User: Which surface does this 81-residue minibinder cover on its target, the bacterial 6-carboxy-5,6,7,8-tetrahydropterin synthase?

Target sequence: MAVSLTRTVTFSAYHRYHVPDWSDDENRAAFGALGAAPGHGHTYRCSATVSGPLGADGTIMDLGVLDGILGEEVVDVLDGQHINLVVPEFSYGKLLPTCEAMAAYLFPRLARRLPQGVRLDRVRLAEDATLYADCTRPADPEAPR

Starting binder: MEEKARKLLEIMKRMIALGGRFNRTIEYQYKKGKEALEKGEGVKEFLENVEELVMAIDEYAKISSEEYIELLERAKEVLAQ

Predicted complex (target, then binder):
């Protein structure tokens, strides 16, 4: 039996889908309003799912520690900001700050902060009620059941 | 007295959030602008990014100004208790 825990934080940020090498018409055709300056805002939900052995006290890890990691790596970095203009990896000419690209950006930053024996299984980033992206580990075909 | 203090702390936390909006973005672009001037290159990109940032701040300014005024009025009411 595998045991996991999911914790969610929220943040609000601006982003824009714009490719600088394209003409205004090309950007408008590809992105419509999502490509218009100065970008647009979402209230994101970022959920981290962690797993590990259940300790003698019945916990996988200290929840306050997990909250601190999410606060520092997600909220403190992104809340209230313009992603294209503050995150080098999403600057114009690089990755578009899509839901999936942002989830992939957050995964390694969260994973490296987890205590020994605890693994990050999933980062889910939702930009609204209708759209979310997951970043997960590849399945391990040799794992026991 | 403690309830009054808790109310004021909640109001102040919201004031900090409003005042901090775009702060990391502004700070990052400030650093990029200084680098561009020192190197003599990338100034055009910096100006374009700041123009966009100013537009984003401007869009938000009406809502945030009204909310800040409301927070000040709430704080005055709590302090008058």
């Amino acid at each position: 039996m595998a045991v996991s825990l999911t914790r969610t934080v929220t943040f609000s940020a601006y982003h824009r889908y714009h490719v600088p090498d394209w003409s205004d018409d090309e950007n408008r055709a590809a992105f419509g309003a999502l490509g218009a300056a100065p970008g647009h805002g979402h209230t994101y939900r970022c959920s981290a799912t962690v797993s590990g052995p259940l300790g003698a006290d019945g916990t996988i890890m200290d929840l306050g520690v997990l909250d601190g990691i999410l606060g520092e790596e997600v909220v403190d970095v992104l809340d209230g900001q313009h992603i294209n203009l503050v995150v080098p990896e999403f600057s114009y000419g690089k990755l578009l700050p899509t839901c999936e690209a942002m989830a992939a950006y957050l995964f390694p930053r969260l994973a490296r902060r987890l205590p020994q024996g605890v693994r990050l299984d999933r980062v889910r980033l939702a930009e609204d009620a209708t759209l979310y992206a997951d970043c997960t580990r590849p399945a391990d075909p040799e794992a026991p059941r | 007295m403690e309830e009054k203090a808790r109310k004021l702390l909640e109001i102040m936390k919201r004031m900090i959030a409003l005042g901090g909006r775009f702060n990391r973005t502004i700070e990052y672009q400030y650093k990029k602008g200084k680098e561009a001037l020192e190197k003599g290159e990338g100034v055009k990109e910096f100006l374009e990014n700041v123009e966009e940032l100013v537009m984003a701040i401007d869009e938000y300014a009406k809502i945030s100004s009204e909310e800040y005024i409301e927070l000040l009025e709430r704080a005055k009411e709590v302090l008058a208790q």

Reply: It covers a patch made largely of loops. The binder's second helix and the loop before it lie along target G80, Q81, H82, L85 and V86, while its third helix faces target Y14, R16, P38 and Y92. All structures and binding outcomes here are computational estimates, and none has been measured. Each mutant is compared with the baseline, the best design up to that point.

User: Will the target be bound less tightly after R24Q and T25K?

Reply: Yes, far less tightly, by prediction. In the starting binder's second helix, R24 hydrogen-bonds to the backbone of target V77, and T25 bonds to target Q81 and the H82 backbone while resting against L85 and V86. The mutant has no reliable modelled placement. A long, charged lysine plausibly fits badly in threonine's small niche, but the two substitutions cannot be separated.

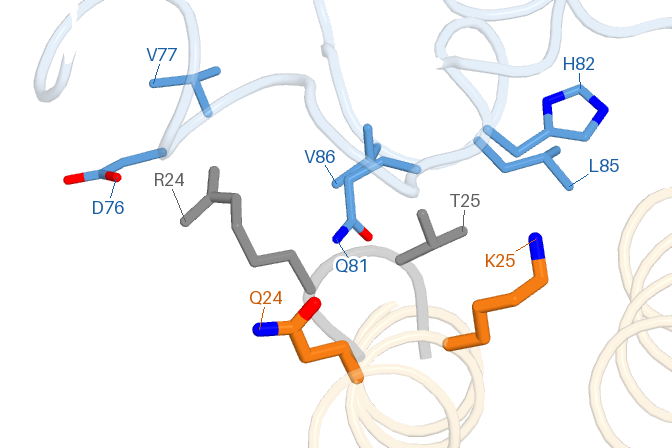
T25K and R24Q laid onto the earlier design's pose near target V77, Q81, H82 and L85, with old side chains gray, new ones orange and target residues blue. Throughout, dashed lines are the polar contacts of just the one model drawn; the text follows the consensus of the predictions, so the two can differ.

User: Which direction does binding move with A56V?

Reply: Upward, in the prediction, and this becomes the baseline. In the binder's third helix, valine lies against target Y14 and P38 as alanine does, and its extra methyl groups may fill the space better. Binder G20 gains a backbone hydrogen bond to target Q81 and binder Y60 reaches Y14, while binder R21 and F22 lose touch with target G80 and H82, respectively.

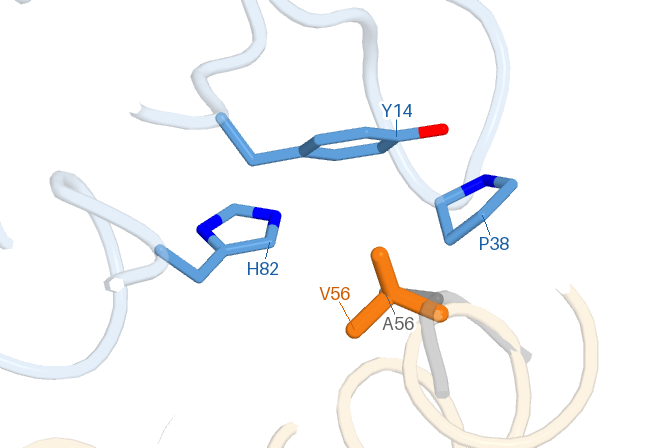
A56V beside target Y14, P38 and H82.

User: Is the pair Y28H and Y60R deleterious to binding?

Reply: No, it is predicted to be about neutral, so the baseline stays. In the binder's second helix, histidine keeps tyrosine's contacts with target V86 and P88 but loses L85. Arginine at binder position 60 only grazes target Y14, where tyrosine makes fuller contact. Both changes seem tolerated, though one could be offsetting the other.

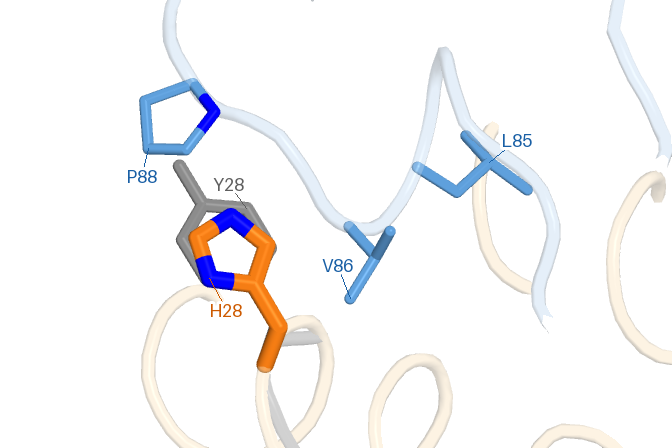
Y28H with target L85, V86 and P88.

User: True or false: F22Y with E52F strengthens binding.

Reply: False; predicted binding gets much weaker, and no dependable complex emerges. In the baseline, binder loop residue F22 sits against target G80 and Q81. Binder E52, in the third helix, forms a salt bridge with target R16 and hydrogen bonds with H82 and Y92. Phenylalanine can supply none of those bonds, a likely cost, although the added hydroxyl at position 22 may also matter.

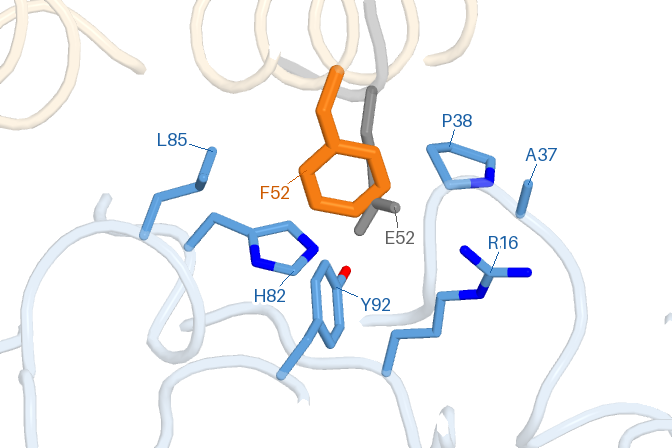
E52F among target R16, P38, H82, L85 and Y92.

User: What is your best estimate for K44E with V56A: do they strengthen, weaken or preserve binding?

Reply: They weaken it, by this estimate. Binder position 44 makes no lasting target contact with either charge. Alanine at 56 still meets target Y14 and P38, but the neighbouring contacts that come with valine revert. That suggests valine helps in this setting, though the charge reversal could act indirectly.

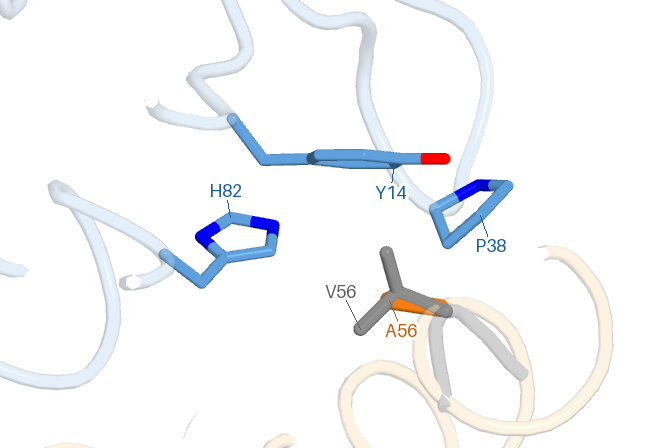
V56A next to target Y14, P38 and H82.

User: Will the target be held less tightly after G20L and R24I?

Reply: Yes, much less tightly in the model. Binder G20 loses its backbone hydrogen bond to target Q81, and leucine makes no lasting contact in return. Isoleucine at binder position 24 touches target V77, Q81 and V86 but gives up arginine's bond to the D76 backbone. Replacing a flexible glycine may strain the loop, and losing a positive charge near D76 may hurt too.

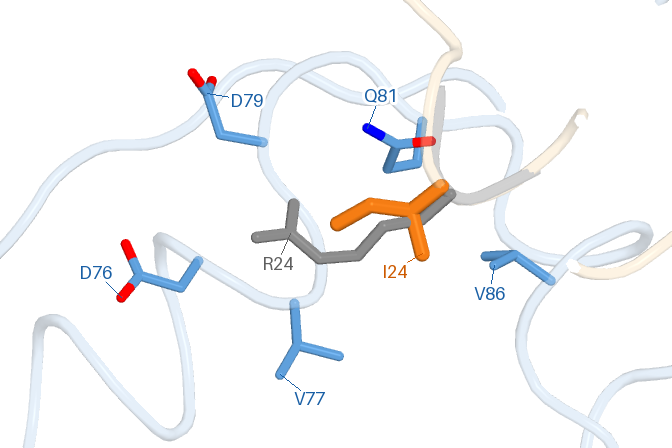
R24I near target D76, V77, Q81 and V86.

User: Which way does binding go with Y28L?

Reply: Downward, as computed. Leucine keeps target V86 and P88 but loses L85. The histidine mutant also loses L85 without an overall penalty, so that contact is probably not the whole explanation. A flat aromatic ring may suit this nonpolar patch better than a branched side chain.

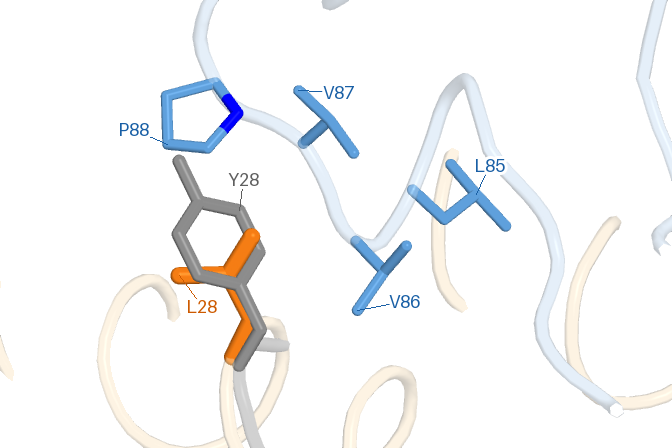
Y28L against target L85, V86 and P88.

User: Is R24K with E52I harmful to binding?

Reply: Yes, the pair is predicted to be harmful. Binder K24 stays against target D76 and Q81, but lacks arginine's V77 contact and its bond to the D76 backbone. Binder I52 retains nonpolar contact with target P38 and L85 while losing the links to R16, H82 and Y92. That lost polar network is the likelier cause.

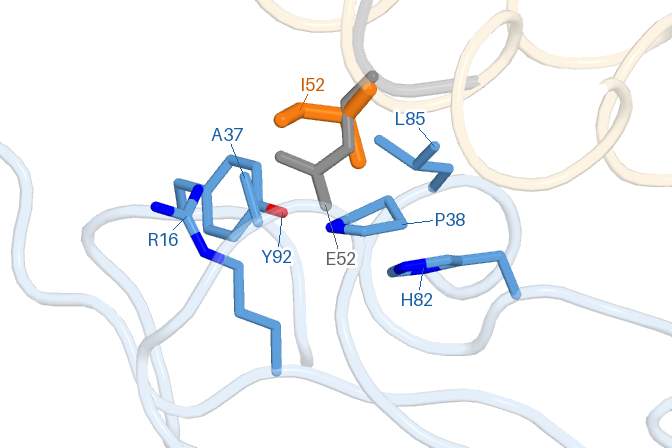
E52I facing target R16, P38, H82, L85 and Y92.

User: True or false: R24K with E59M strengthens binding.

Reply: True, predicted binding improves, and both substitutions enter the baseline. Binder K24 again lies against target D76 and Q81. In the binder's third helix, methionine at 59 meets target Y14, whereas glutamate touches P38, and a flexible nonpolar chain plausibly suits that aromatic surface. Binder R21 and F22 regain target G80 and H82, while G20 loses its bond to Q81. Neither substitution earns sole credit, but lysine is evidently acceptable at 24.

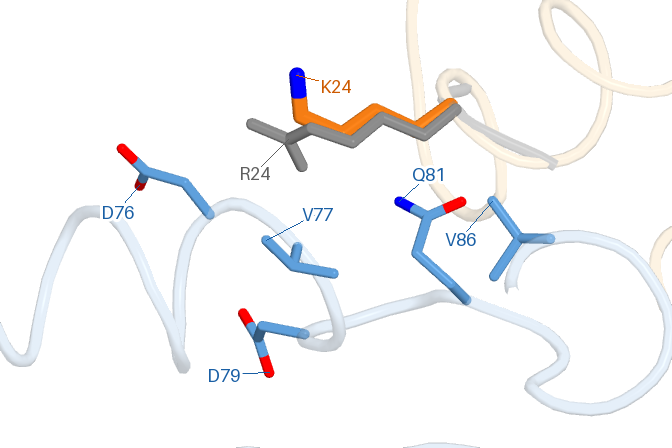
R24K alongside target D76, V77 and Q81.

User: Would you estimate that L53Y strengthens, weakens or preserves binding?

Reply: Weakens, by this estimate. Either residue at this third-helix position only brushes target L85. The larger changes are in the binder's loop: F22 loses target Y14, Q81 and its backbone bond to G80, while R21 gains a salt bridge to target D79 and a backbone bond to Q81. The bulky ring may be disturbing the binder's own packing and shifting that loop.

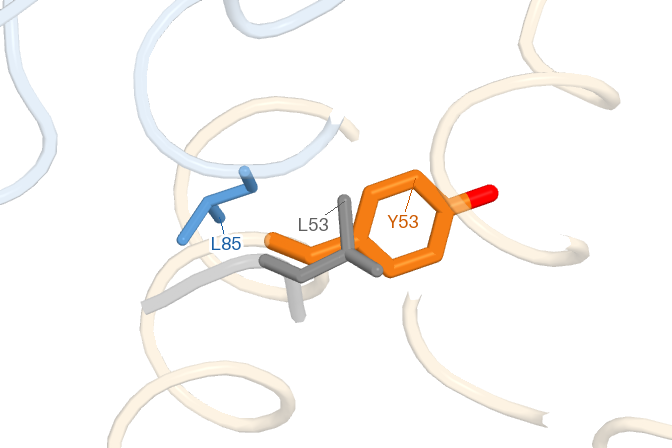
L53Y near target L85.

User: Will binding be less tight after T25I and E52D?

Reply: Yes, far less tight by prediction, with no trustworthy binding arrangement. Isoleucine lacks the hydroxyl that binder T25 offers to target Q81 and the H82 backbone. Aspartate keeps the charge of binder E52 but is one carbon shorter, so it may fall short of target R16, H82 and Y92. Either could be responsible.

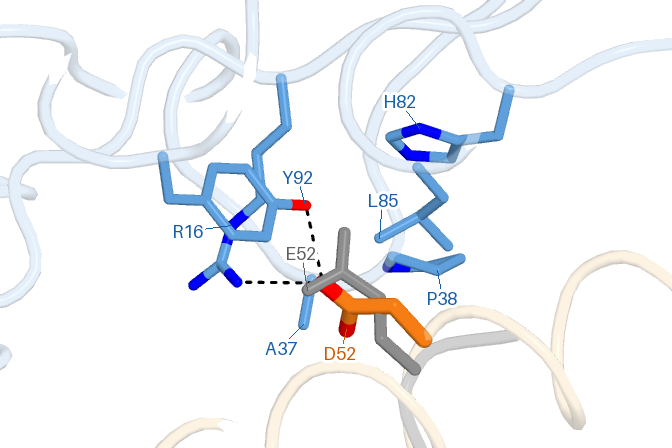
E52D with target R16, H82, L85 and Y92.

User: In which direction do R21K and Q29R move binding?

Reply: Downward, according to the model. Binder residue 21 trades contact with target G80 for a hydrogen bond to Y14. Arginine at 29, in the second helix, keeps glutamine's bond to the target L85 backbone. Elsewhere, binder Y28 loses L85, M59 moves from Y14 to P38, and Y60 bonds to the G39 backbone instead of Y14. This mix of gains and losses gives no clear cause.

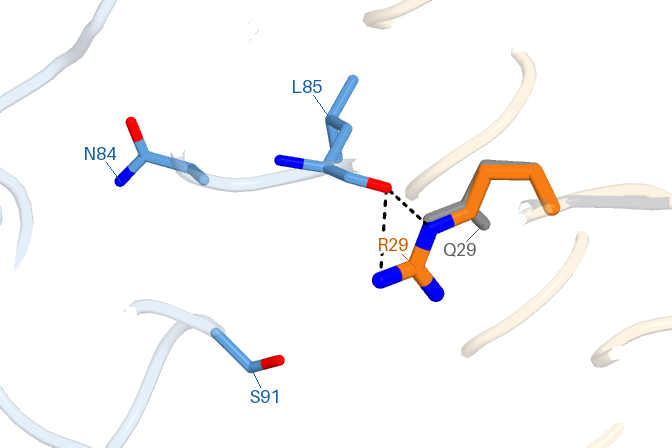
Q29R beside target N84, L85 and S91.

User: Is L53N deleterious to binding?

Reply: Yes, severely so in the prediction, and the binder finds no convincing position on the target. Binder L53 hardly touches target L85, so direct contacts explain little. Since both bulky tyrosine and small, polar asparagine fare poorly, leucine probably supports the packing of the binder's helices.

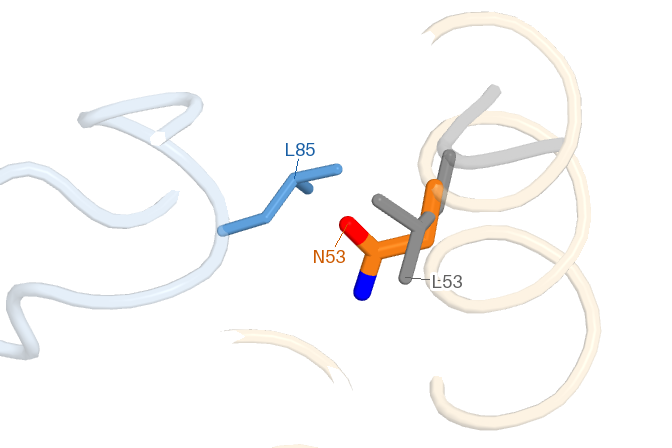
L53N close to target L85.

User: True or false: V56A with A80S strengthens binding.

Reply: True, computed binding improves greatly, making this the baseline. Binder A56 touches only target P38, where valine also meets Y14 and H82. Binder R21 gains a hydrogen bond to Y14, M59 shifts from Y14 to P38, and Y60 trades its Y14 bond for one to the G39 backbone. Binder position 80, in the fourth helix, has no lasting target contact either way.

Alanine at 56 fares worse earlier, so with K24 and M59 now present, the smaller residue may let its neighbours settle differently. Similar shifts accompany the weaker R21K and Q29R mutant, however, and an indirect contribution from A80S remains possible.

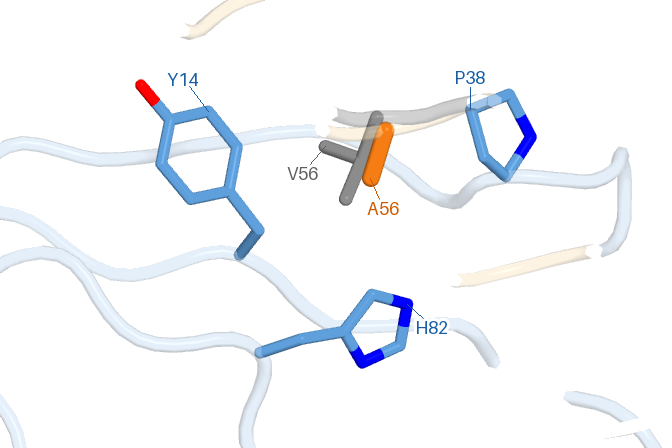
V56A with target Y14, P38 and H82.

User: What is your estimate for E52K with L53I: stronger, weaker or preserved binding?

Reply: Much weaker, by this estimate. Binder K52 puts a positive charge beside target R16 and loses the hydrogen bonds to H82 and Y92, though it still touches Y92. Binder I53, like leucine, only skims target L85. Repulsion in place of a salt bridge is the likely main cost, although position 53 is sensitive too.

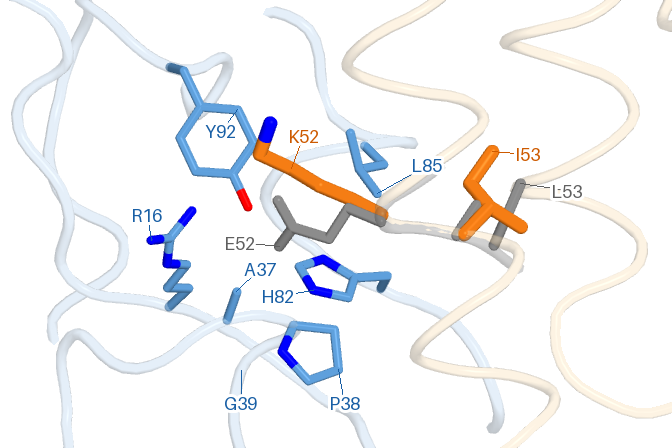
E52K and L53I near target R16, H82, L85 and Y92.

User: Will the target be bound less tightly after N23H and Y28L?

Reply: Yes, the prediction is far less tightly. Binder L28 again loses target L85, and binder residue 23, early in the second helix, scarcely meets target Q81 in either form. The drop exceeds that of Y28L alone on an earlier baseline. Asparagine often stabilizes the start of a helix, so its loss may add a cost that the contacts do not show.

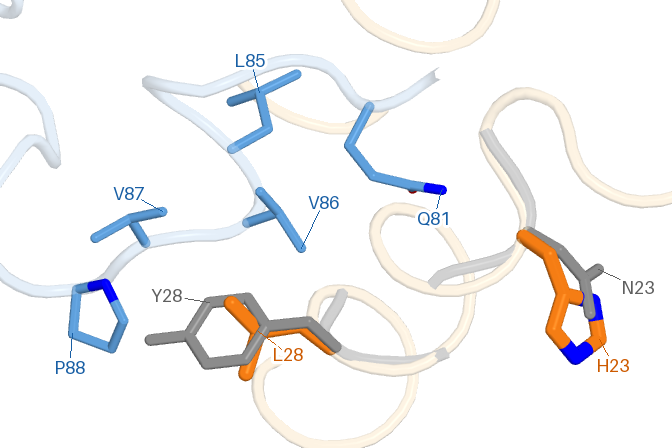
Y28L and N23H with target Q81, L85, V86 and P88.

User: Which direction does binding take with Y60E?

Reply: Downward, as modelled. Glutamate still touches target Y14 and hydrogen-bonds to it, but loses tyrosine's bond to the G39 backbone, while binder R21 loses its own bond to Y14. A few added packing contacts elsewhere apparently do not compensate. Tyrosine's reach may matter here, and the longer arginine is tolerated in an earlier paired mutant.

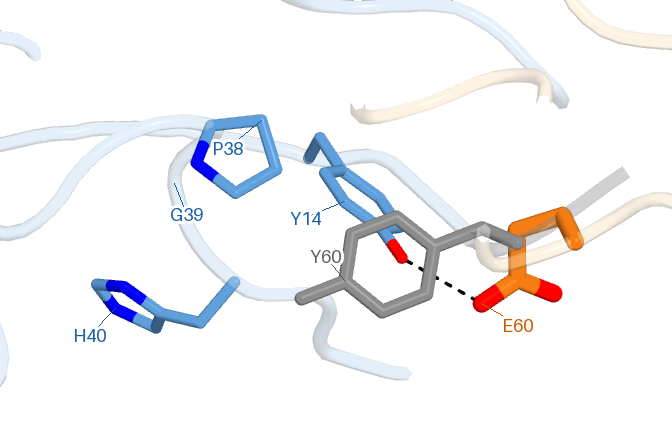
Y60E among target Y14, P38, G39 and H40.

User: Is K24Y with E52D deleterious to binding?

Reply: Yes, it is predicted to be highly deleterious, with no credible docked structure. Tyrosine replaces the flexible, positive binder side chain beside target D76 with a bulky ring, and aspartate shortens the one that reaches target R16, H82 and Y92. Both E52D mutants fare very poorly, which points to length mattering, though each carries another substitution.

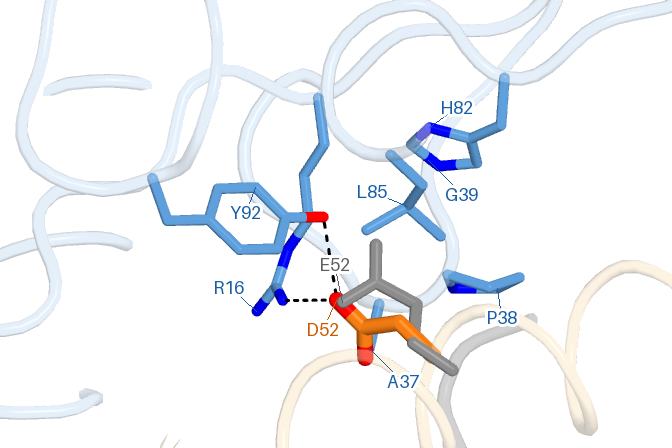
E52D opposite target R16, P38, H82 and Y92.

User: Which design comes out best overall?

Reply: The one carrying R24K, E59M and A80S, with position 56 back at its original alanine. Its modelled interface is confident, and it is predicted to bind far better than the start.

Final binder: MEEKARKLLEIMKRMIALGGRFNKTIEYQYKKGKEALEKGEGVKEFLENVEELVMAIDMYAKISSEEYIELLERAKEVLSQ

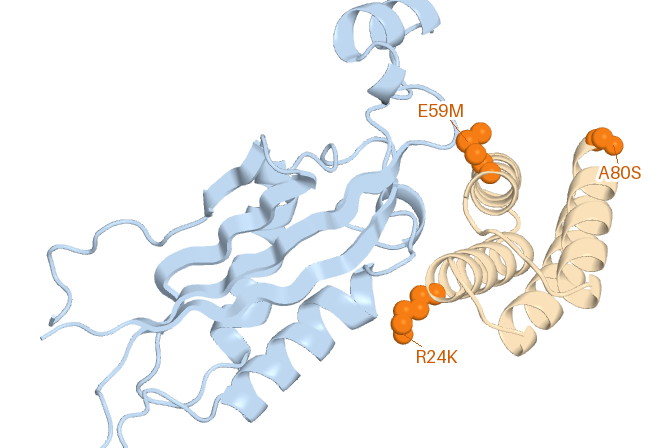
The whole final complex, with the target pale blue, the binder pale orange and side chains that differ from the start as orange spheres.

User: What does this target want from a binder?

Reply: The predictions favor two polar anchors: binder E52, reaching target R16, H82 and Y92, and binder T25, bonded to target Q81 and H82. Every mutant altering either is predicted to bind more weakly, though always with a second substitution present.

Around them, the models favor binder F22 against target Y14, Q81 and H82, with its backbone bonded to G80; an aromatic ring at 28 over target V86 and P88; and lysine or arginine at 24 beside target D76. Along target Y14, P38 and G39, they favor a small nonpolar residue at binder position 56, whose best size may depend on its neighbours, with methionine at 59 and tyrosine at 60. Binder L53 appears worth keeping despite its slight target contact.

The predictions argue against a shorter, nonpolar or positive side chain at binder position 52, loss of the hydroxyl at 25, leucine at 28, tyrosine or asparagine at 53, and glutamate at 60.